# Tuning a nanobody against a GntR family regulator

The starting design was a 125-residue nanobody modelled against a GntR family transcriptional regulator from Bacillota, possibly just one domain of it. All structures and effects described here were computed rather than measured, with each outcome resting on a model's assessment of the predicted interface.

Target sequence: MISLTPELDKQSEIPLYQQLFAYLKGQIELGMLHENDRLPSIRQLSVYLSVSKNTVESAYQQLLAEGYIQSRLRSGLYVMLLISLRGLRRKSRPDQKSS

Starting binder: QVQLVETGGGLVQAGGSLRLSCAASGRTISDYNMAWFRQAPGTEREFVALIRPSGSTNYADSVKGRFVISRDNDKNMAYLQMNSLKSEDTAIYYCGAAEGVFGGGRLPAPFVDYWGQGTQVTVSS

Predicted complex (target, then binder):
Amino acid sequence: MISLTPELDKQSEIPLYQQLFAYLKGQIELGMLHENDRLPSIRQLSVYLSVSKNTVESAYQQLLAEGYIQSRLRSGLYVMLLISLRGLRRKSRPDQKSS
Amino acid sequence: QVQLVETGGGLVQAGGSLRLSCAASGRTISDYNMAWFRQAPGTEREFVALIRPSGSTNYADSVKGRFVISRDNDKNMAYLQMNSLKSEDTAIYYCGAAEGVFGGGRLPAPFVDYWGQGTQVTVSS
Repeated sequence: MISLTPELDKQSEIPLYQQLFAYLKGQIELGMLHENDRLPSIRQLSVYLSVSKNTVESAYQQLLAEGYIQSRLRSGLYVMLLISLRGLRRKSRPDQKSS
Repeated sequence: QVQLVETGGGLVQAGGSLRLSCAASGRTISDYNMAWFRQAPGTEREFVALIRPSGSTNYADSVKGRFVISRDNDKNMAYLQMNSLKSEDTAIYYCGAAEGVFGGGRLPAPFVDYWGQGTQVTVSS
């Protein structure tokens, strides 16, 4: 069952932005959000989820940093397909690079 | 700045078909997600179907296999072909346009940027 709304727990030790990030990451990985889908604006999502704009912005910044979405200038944030393990490489956190 | 007008509603017997049309004006729909919602008396407006600019679609479970959403960007139109209609499908049907998606690639009603006026579909048994 795929929830239309993440169940964010304001009483959790896990910060809300991490909970929202995990929800959106899961949606992308499960293919529920497609390549080139545009995410809602920070304002739209903050109002809809009743969370601060900073919470939404932090979640979006983490998705950007981990390569799940990209910014298109003056147009918004768009879902990327993760680079497959073709050649056994994929995007990861910077501290996970082999060298 | 996008105006949406639905047509094609009406009275139909259970098991029948209708095709709804949504004419857009003001801007091209090429970059919009187009969607259909419906609202029966005493209920909230509920998601029915979505079609992305790419042409990929999502459907509510209650209509999957019976309804088909489509678009014609050249005519600035979206459509909902409704087959095997049931009395439970009786509702006002609304066309919507939105730039973004959320909730598993569905479209919560608050994210719709532009709504049509609605067209009544009544399914008699």

Numbering runs sequentially along each chain, without an antibody scheme, and every swap was made in the binder.

The nanobody met the target mainly through its CDR3 loop. Binder Phe102 sat among target Pro6, Tyr23, Leu24, Pro40, Leu45 and Tyr48, while binder Pro108, Pro110 and Phe111 gathered around that same Tyr48. Along a more polar target loop, binder Glu99 and Val101 engaged Arg38. From CDR2, Arg52 formed a salt bridge with target Asp37, and Ser56 hydrogen-bonded to target His34.

## 1. F111M

Phe111, in CDR3, rested against target Pro40, Gln44 and Tyr48. On this prediction, F111M would make binding about the same, so the starting design remained the current lead. Methionine kept Pro40 and Tyr48 and traded Gln44 for Leu45, suggesting that a flexible nonpolar chain could stand in for the ring.

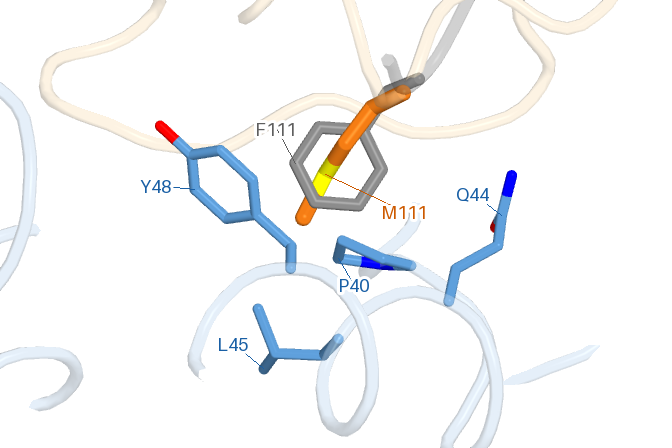
F111M beside target Pro40, Gln44, Leu45 and Tyr48, with the old side chain gray, the new one orange and target residues blue. In every panel, a dashed line is a polar contact in that particular model; the description keeps to bonds found in a majority of the models.

## 2. V101D

Val101 lay against target Asp37 and shared a backbone hydrogen bond with target Arg38. With V101D, the predicted affinity fell sharply. The candidate could not be placed reliably on the target. Repulsion between the new carboxylate and Asp37 is a plausible cause.

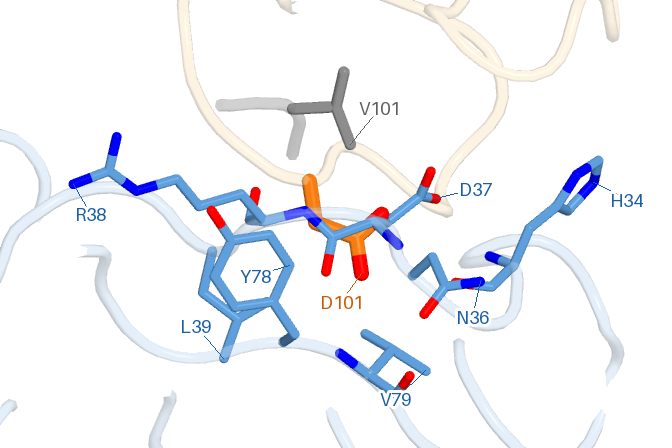
V101D laid onto the earlier design's pose, near target His34, Asp37 and Arg38.

## 3. F111K

Lysine replaced the ring that touched target Pro40, Gln44 and Tyr48. In the model, the F111K variant seemed to bind far less strongly than the current lead. No dependable arrangement emerged. Lysine is flexible like methionine, but its charge was probably costly on this largely nonpolar patch.

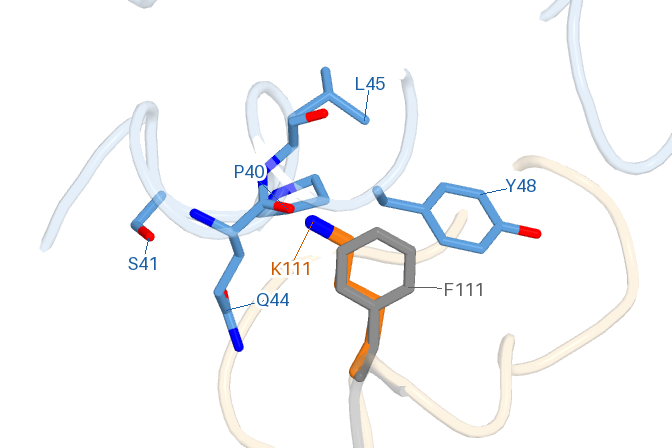
F111K laid onto the earlier design's pose, near target Pro40, Gln44, Leu45 and Tyr48.

## 4. E99D

Glu99, in CDR3, leaned on target Arg38 and formed a salt bridge with it. Consider E99D, which tended to worsen predicted binding. Aspartate kept both interactions, so the contacts do not explain the loss, though a chain shorter by one carbon may have fitted less comfortably.

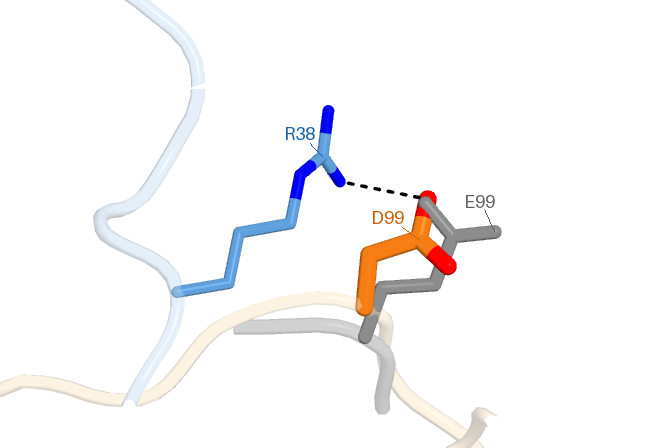
E99D beside target Arg38.

## 5. F111Y

This swap added a hydroxyl to the ring beside target Pro40, Gln44 and Tyr48. On this prediction, F111Y would make binding much weaker. The binder's placement became uncertain. The hydroxyl may have crowded the site, or been stripped of water without finding a hydrogen-bond partner.

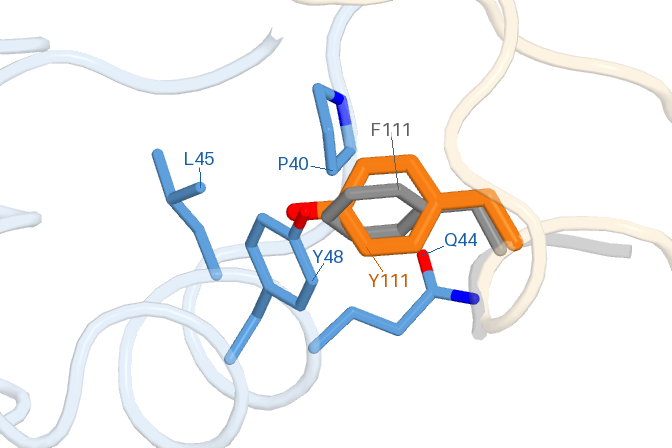
F111Y with target Pro40, Gln44, Leu45 and Tyr48.

## 6. G100T

Gly100, in CDR3, only grazed target Arg38. With G100T, the computed affinity rose, and this candidate became the current lead. Threonine reached target Arg38, Leu39 and Pro40, and binder Arg52 gained a hydrogen bond to the backbone of target Met32. The small branched side chain probably filled unused space and may have steadied the loop.

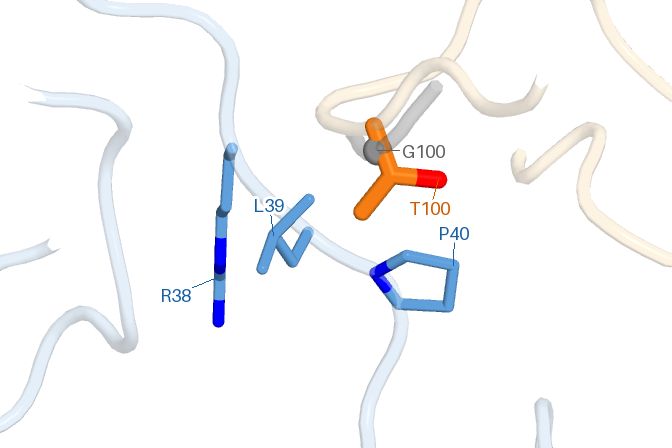
G100T alongside target Arg38, Leu39 and Pro40.

## 7. T100D/R106W

Thr100 touched target Arg38, Leu39 and Pro40, while Arg106, further along CDR3, lay against target Leu4. The T100D/R106W variant was predicted to bind far less strongly than the current lead. Yet aspartate made a salt bridge with Arg38 and kept the other two neighbours, and tryptophan still met Leu4. These contacts offer no clear explanation, and neither swap can be blamed alone.

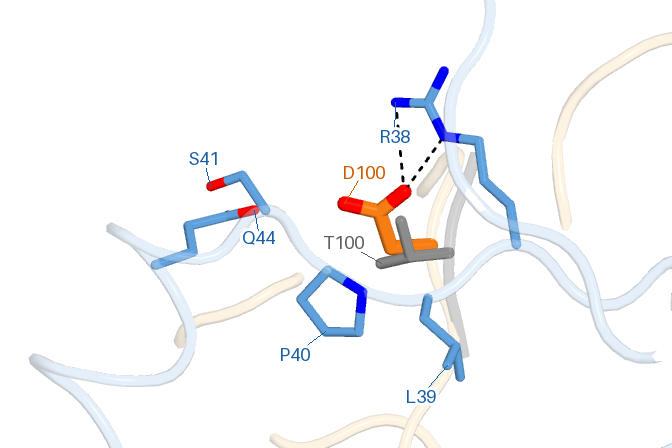
T100D with target Arg38, Leu39, Pro40, Ser41 and Gln44.

## 8. E99V/F111M

In the current lead, Glu99 paired with target Arg38, and Phe111 touched target Pro40, Gln44, Leu45 and Tyr48. Consider E99V/F111M, which tended to improve modelled binding and was carried forward alongside G100T. Valine replaced the salt bridge with a nonpolar contact to Arg38, and methionine kept all but Leu45. An exposed salt bridge often barely repays the cost of shedding water. Since F111M alone had been neutral, E99V is the likelier contributor, although that comparison predated Thr100.

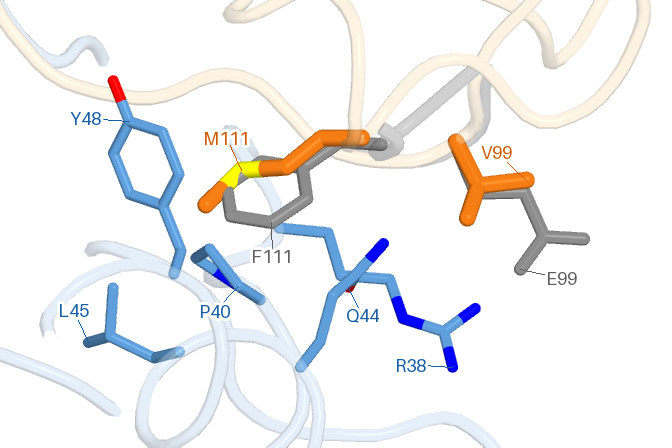
E99V/F111M with target Arg38, Pro40, Gln44, Leu45 and Tyr48.

## 9. R52S/V101N

Arg52 linked CDR2 to target Met32, His34 and Asp37, while Val101 met target Asp37 and the Arg38 backbone. On this prediction, R52S/V101N would make binding much weaker. The model settled on no trustworthy complex. Both swaps altered partners of Asp37, so the hold on that loop may have failed, but their shares cannot be separated.

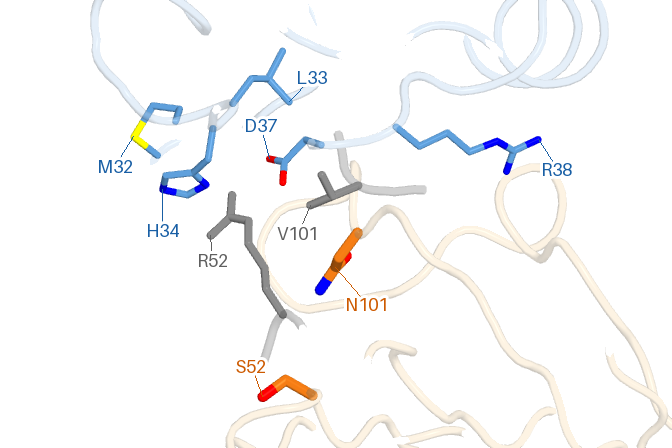
R52S/V101N near target Met32, His34, Asp37 and Arg38.

## 10. V99L/F102G

Val99 touched target Arg38, and Phe102 occupied the hydrophobic pocket that includes target Tyr23, Leu24 and Leu45. With V99L/F102G, the expected affinity fell steeply. Leucine still met Arg38, but glycine lost all the ring's contacts and merely brushed target Leu33. Emptying the pocket is the likelier cause, though it was not tested alone.

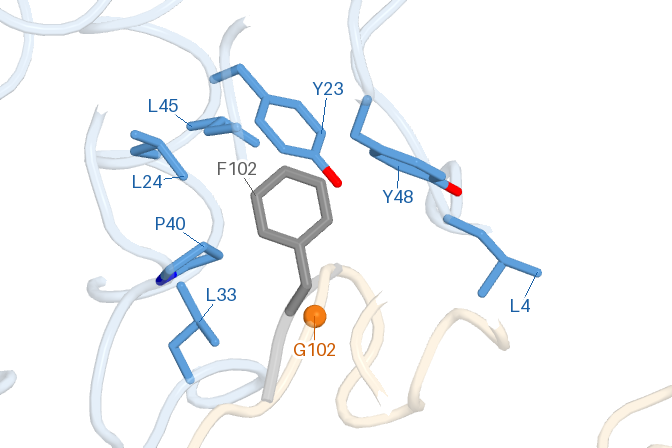
F102G among target Tyr23, Leu24, Leu33, Pro40, Leu45 and Tyr48.

## 11. F102L/G104S

Here leucine replaced the pocket-filling Phe102, and serine replaced Gly104, whose backbone hydrogen-bonded to target Gln27. In the model, the F102L/G104S variant seemed to bind far less strongly than the current lead. Leucine retained target Pro40, Leu45 and Tyr48 but lost Pro6, Tyr23 and Leu24. Serine kept the hydrogen bond, and binder Met111 gained Leu45. Leucine was probably too small to span the pocket, although serine may also have strained the loop.

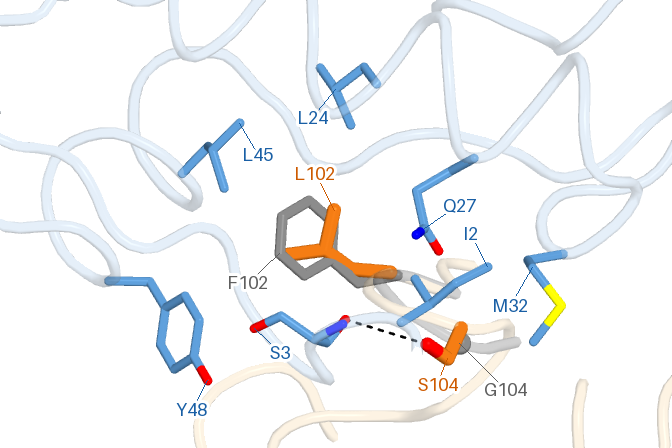
F102L/G104S with target Leu24, Gln27, Met32, Leu45 and Tyr48.

## 12. G105P/P110A

Gly105 shared a backbone hydrogen bond with target Met32, and Pro110 rested on target Tyr48. Consider G105P/P110A, which tended to worsen predicted binding greatly. The new proline touched Met32 without the hydrogen bond, alanine still met Tyr48, and binder Phe102 gained target Leu49. Proline lacks an amide hydrogen and restricts the backbone, so it may have distorted this stretch of CDR3. P110A could also have contributed.

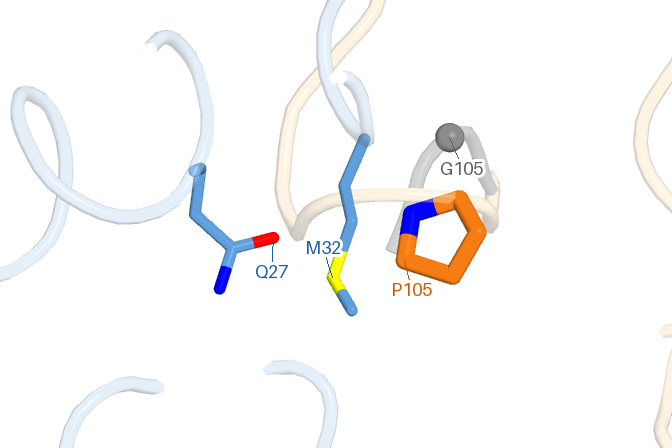
G105P beside target Gln27 and Met32.

## 13. R106G

Arg106 lay against target Leu4. On this prediction, R106G would make binding weaker. Glycine scarcely reached Leu4, and a new hydrogen bond from binder Asp61 to the backbone of target Met1 did not compensate. Arginine's long hydrocarbon stem probably supplied useful contact with the leucine.

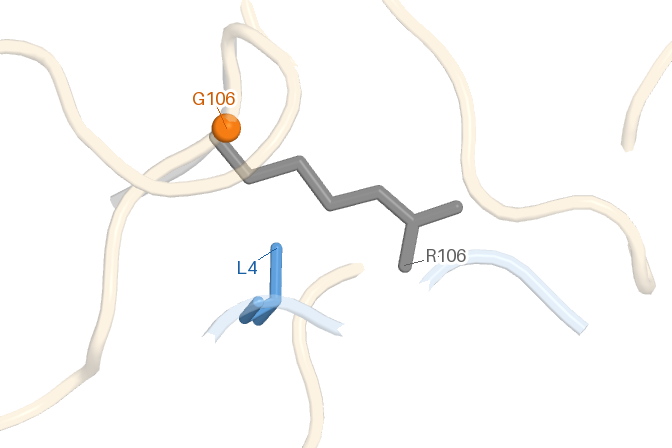
R106G beside target Leu4.

## 14. V99R

Val99 sat against target Arg38. With V99R, the computed affinity stayed about where it was, and valine was retained. The new arginine made only glancing contact with Arg38. It may have turned toward solvent, keeping the two positive charges apart.

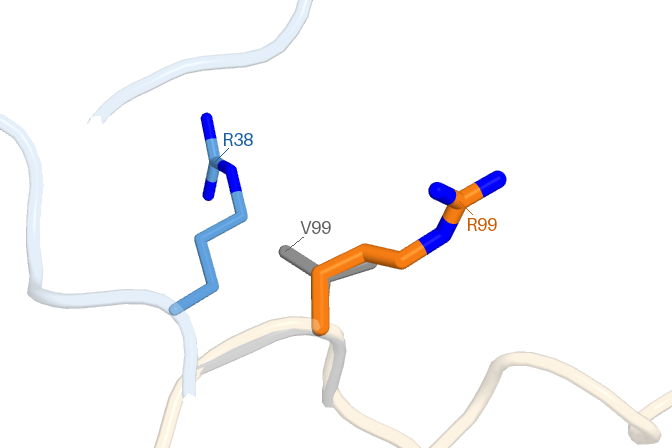
V99R beside target Arg38.

## 15. M111W

Met111 touched target Pro40, Gln44 and Tyr48. The M111W variant was predicted to bind less strongly than the current lead. Tryptophan kept those neighbours and added Leu45, but binder Thr100 lost target Arg38 and Leu39, and binder Pro110 lost Tyr48. The bulky ring apparently made room for itself at the expense of nearby contacts.

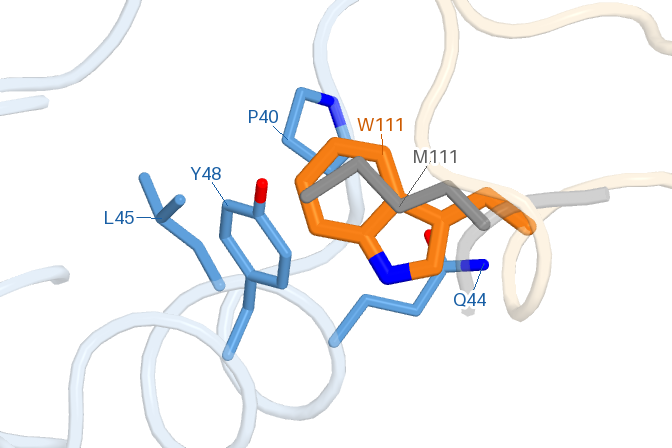
M111W with target Pro40, Gln44, Leu45 and Tyr48.

## 16. A98G

Ala98, near the base of CDR3, had no consistent contact with the target. Consider A98G, which tended to improve predicted binding and joined the current lead. Glycine made no lasting contact either, but binder Val101 gained target Leu33 and binder Phe102 gained target Leu49, while binder Thr100 lost target Arg38. The benefit was presumably indirect, with a freer backbone letting the loop settle more snugly.

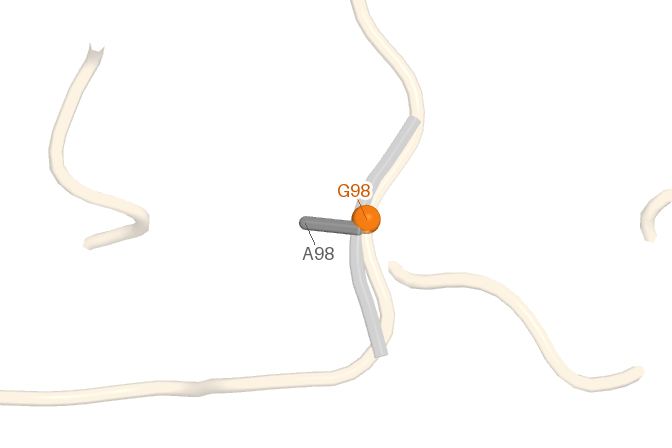
A98G, with no target residue close enough to be drawn.

## 17. G105N

In the updated lead, Gly105 only skimmed target Gln27 and Met32. On this prediction, G105N would make binding much weaker. Asparagine pressed against Met32, and binder Arg52 lost its hydrogen bond to that residue's backbone. As with the proline candidate, this suggests a position that needs glycine's small size or backbone freedom.

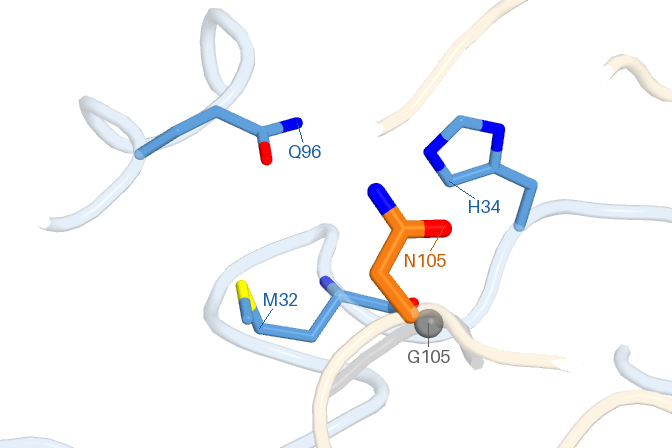
G105N near target Met32, His34 and Gln96.

## 18. V99R

Val99, still against target Arg38, was again swapped for arginine, now with Gly98 beside it. With V99R, the modelled affinity was essentially unchanged, and the current lead kept valine. Arginine lightly brushed target Arg38 and Tyr78, again suggesting room for a long side chain to point away.

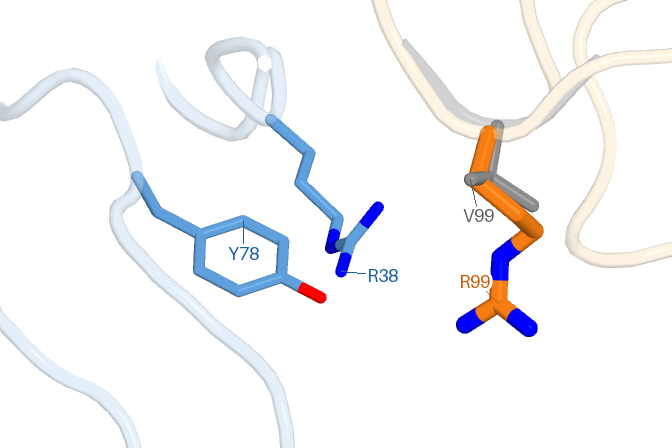
V99R near target Arg38 and Tyr78.

## 19. R52N

Arg52 lay against target His34, formed a salt bridge with Asp37 and hydrogen-bonded to the Met32 backbone. In the model, the R52N variant seemed to bind less strongly than the current lead. Asparagine lost both polar links and hardly reached His34 or Asp37, although binder Thr100 regained target Arg38. It probably lacked both the length and the charge to span this loop.

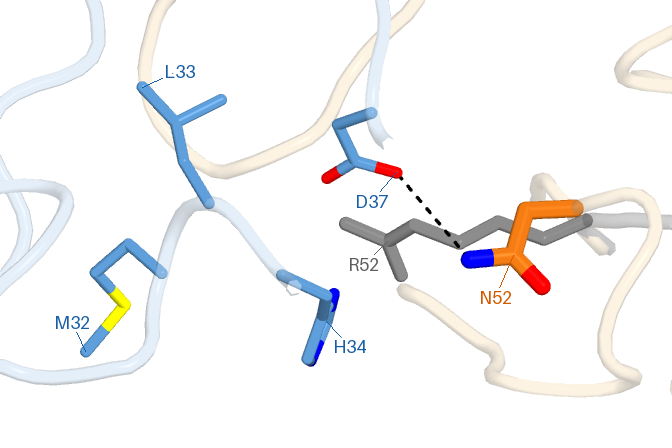
R52N with target Met32, Leu33, His34 and Asp37.

## The final design

The best design was candidate 16, carrying A98G/E99V/G100T/F111M. It was predicted to bind far more strongly than the starting design, and its interface was modelled with confidence.

Final sequence: QVQLVETGGGLVQAGGSLRLSCAASGRTISDYNMAWFRQAPGTEREFVALIRPSGSTNYADSVKGRFVISRDNDKNMAYLQMNSLKSEDTAIYYCGAGVTVFGGGRLPAPMVDYWGQGTQVTVSS

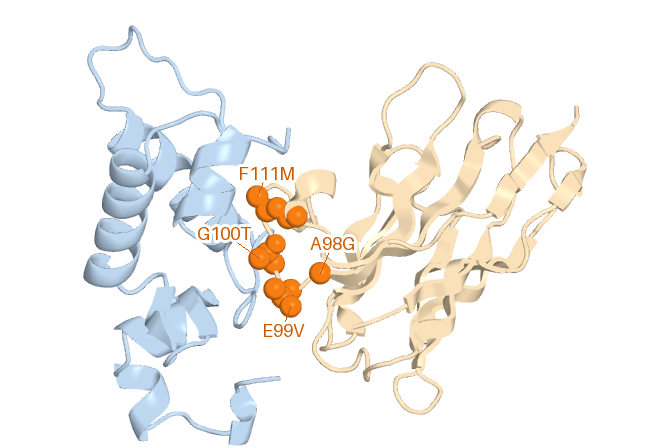
The whole final complex, with the target pale blue, the binder pale orange and side chains that differ from the start as orange spheres.

## What this target wants from a binder

The predictions favor a large aromatic anchor, Phe102, in the pocket formed by target Pro6, Tyr23, Leu24, Pro40, Leu45, Tyr48 and Leu49. Both candidates that shrank it fared much worse, though each carried a second swap. Beside target Tyr48, where binder Pro108 and Pro110 also sat, they favor a moderately sized nonpolar residue at binder position 111. Methionine and phenylalanine served, whereas lysine, tyrosine and the bulkier tryptophan were disfavored.

Along the target loop from Met32 to Pro40, the favored binder has a long, positive Arg52, a small branched Thr100 and a nonpolar Val101 whose backbone pairs with target Arg38. An acid at binder position 101, beside target Asp37, is best avoided. Binder position 99 needed no salt bridge: valine and arginine did about equally well, while aspartate did worse than glutamate.

Finally, the predictions favor glycine at binder positions 98 and 105, probably for loop shape, and keeping binder Arg106 against target Leu4. A new contact was no guarantee of better predicted binding, so each swap is best judged by what happens across the whole interface.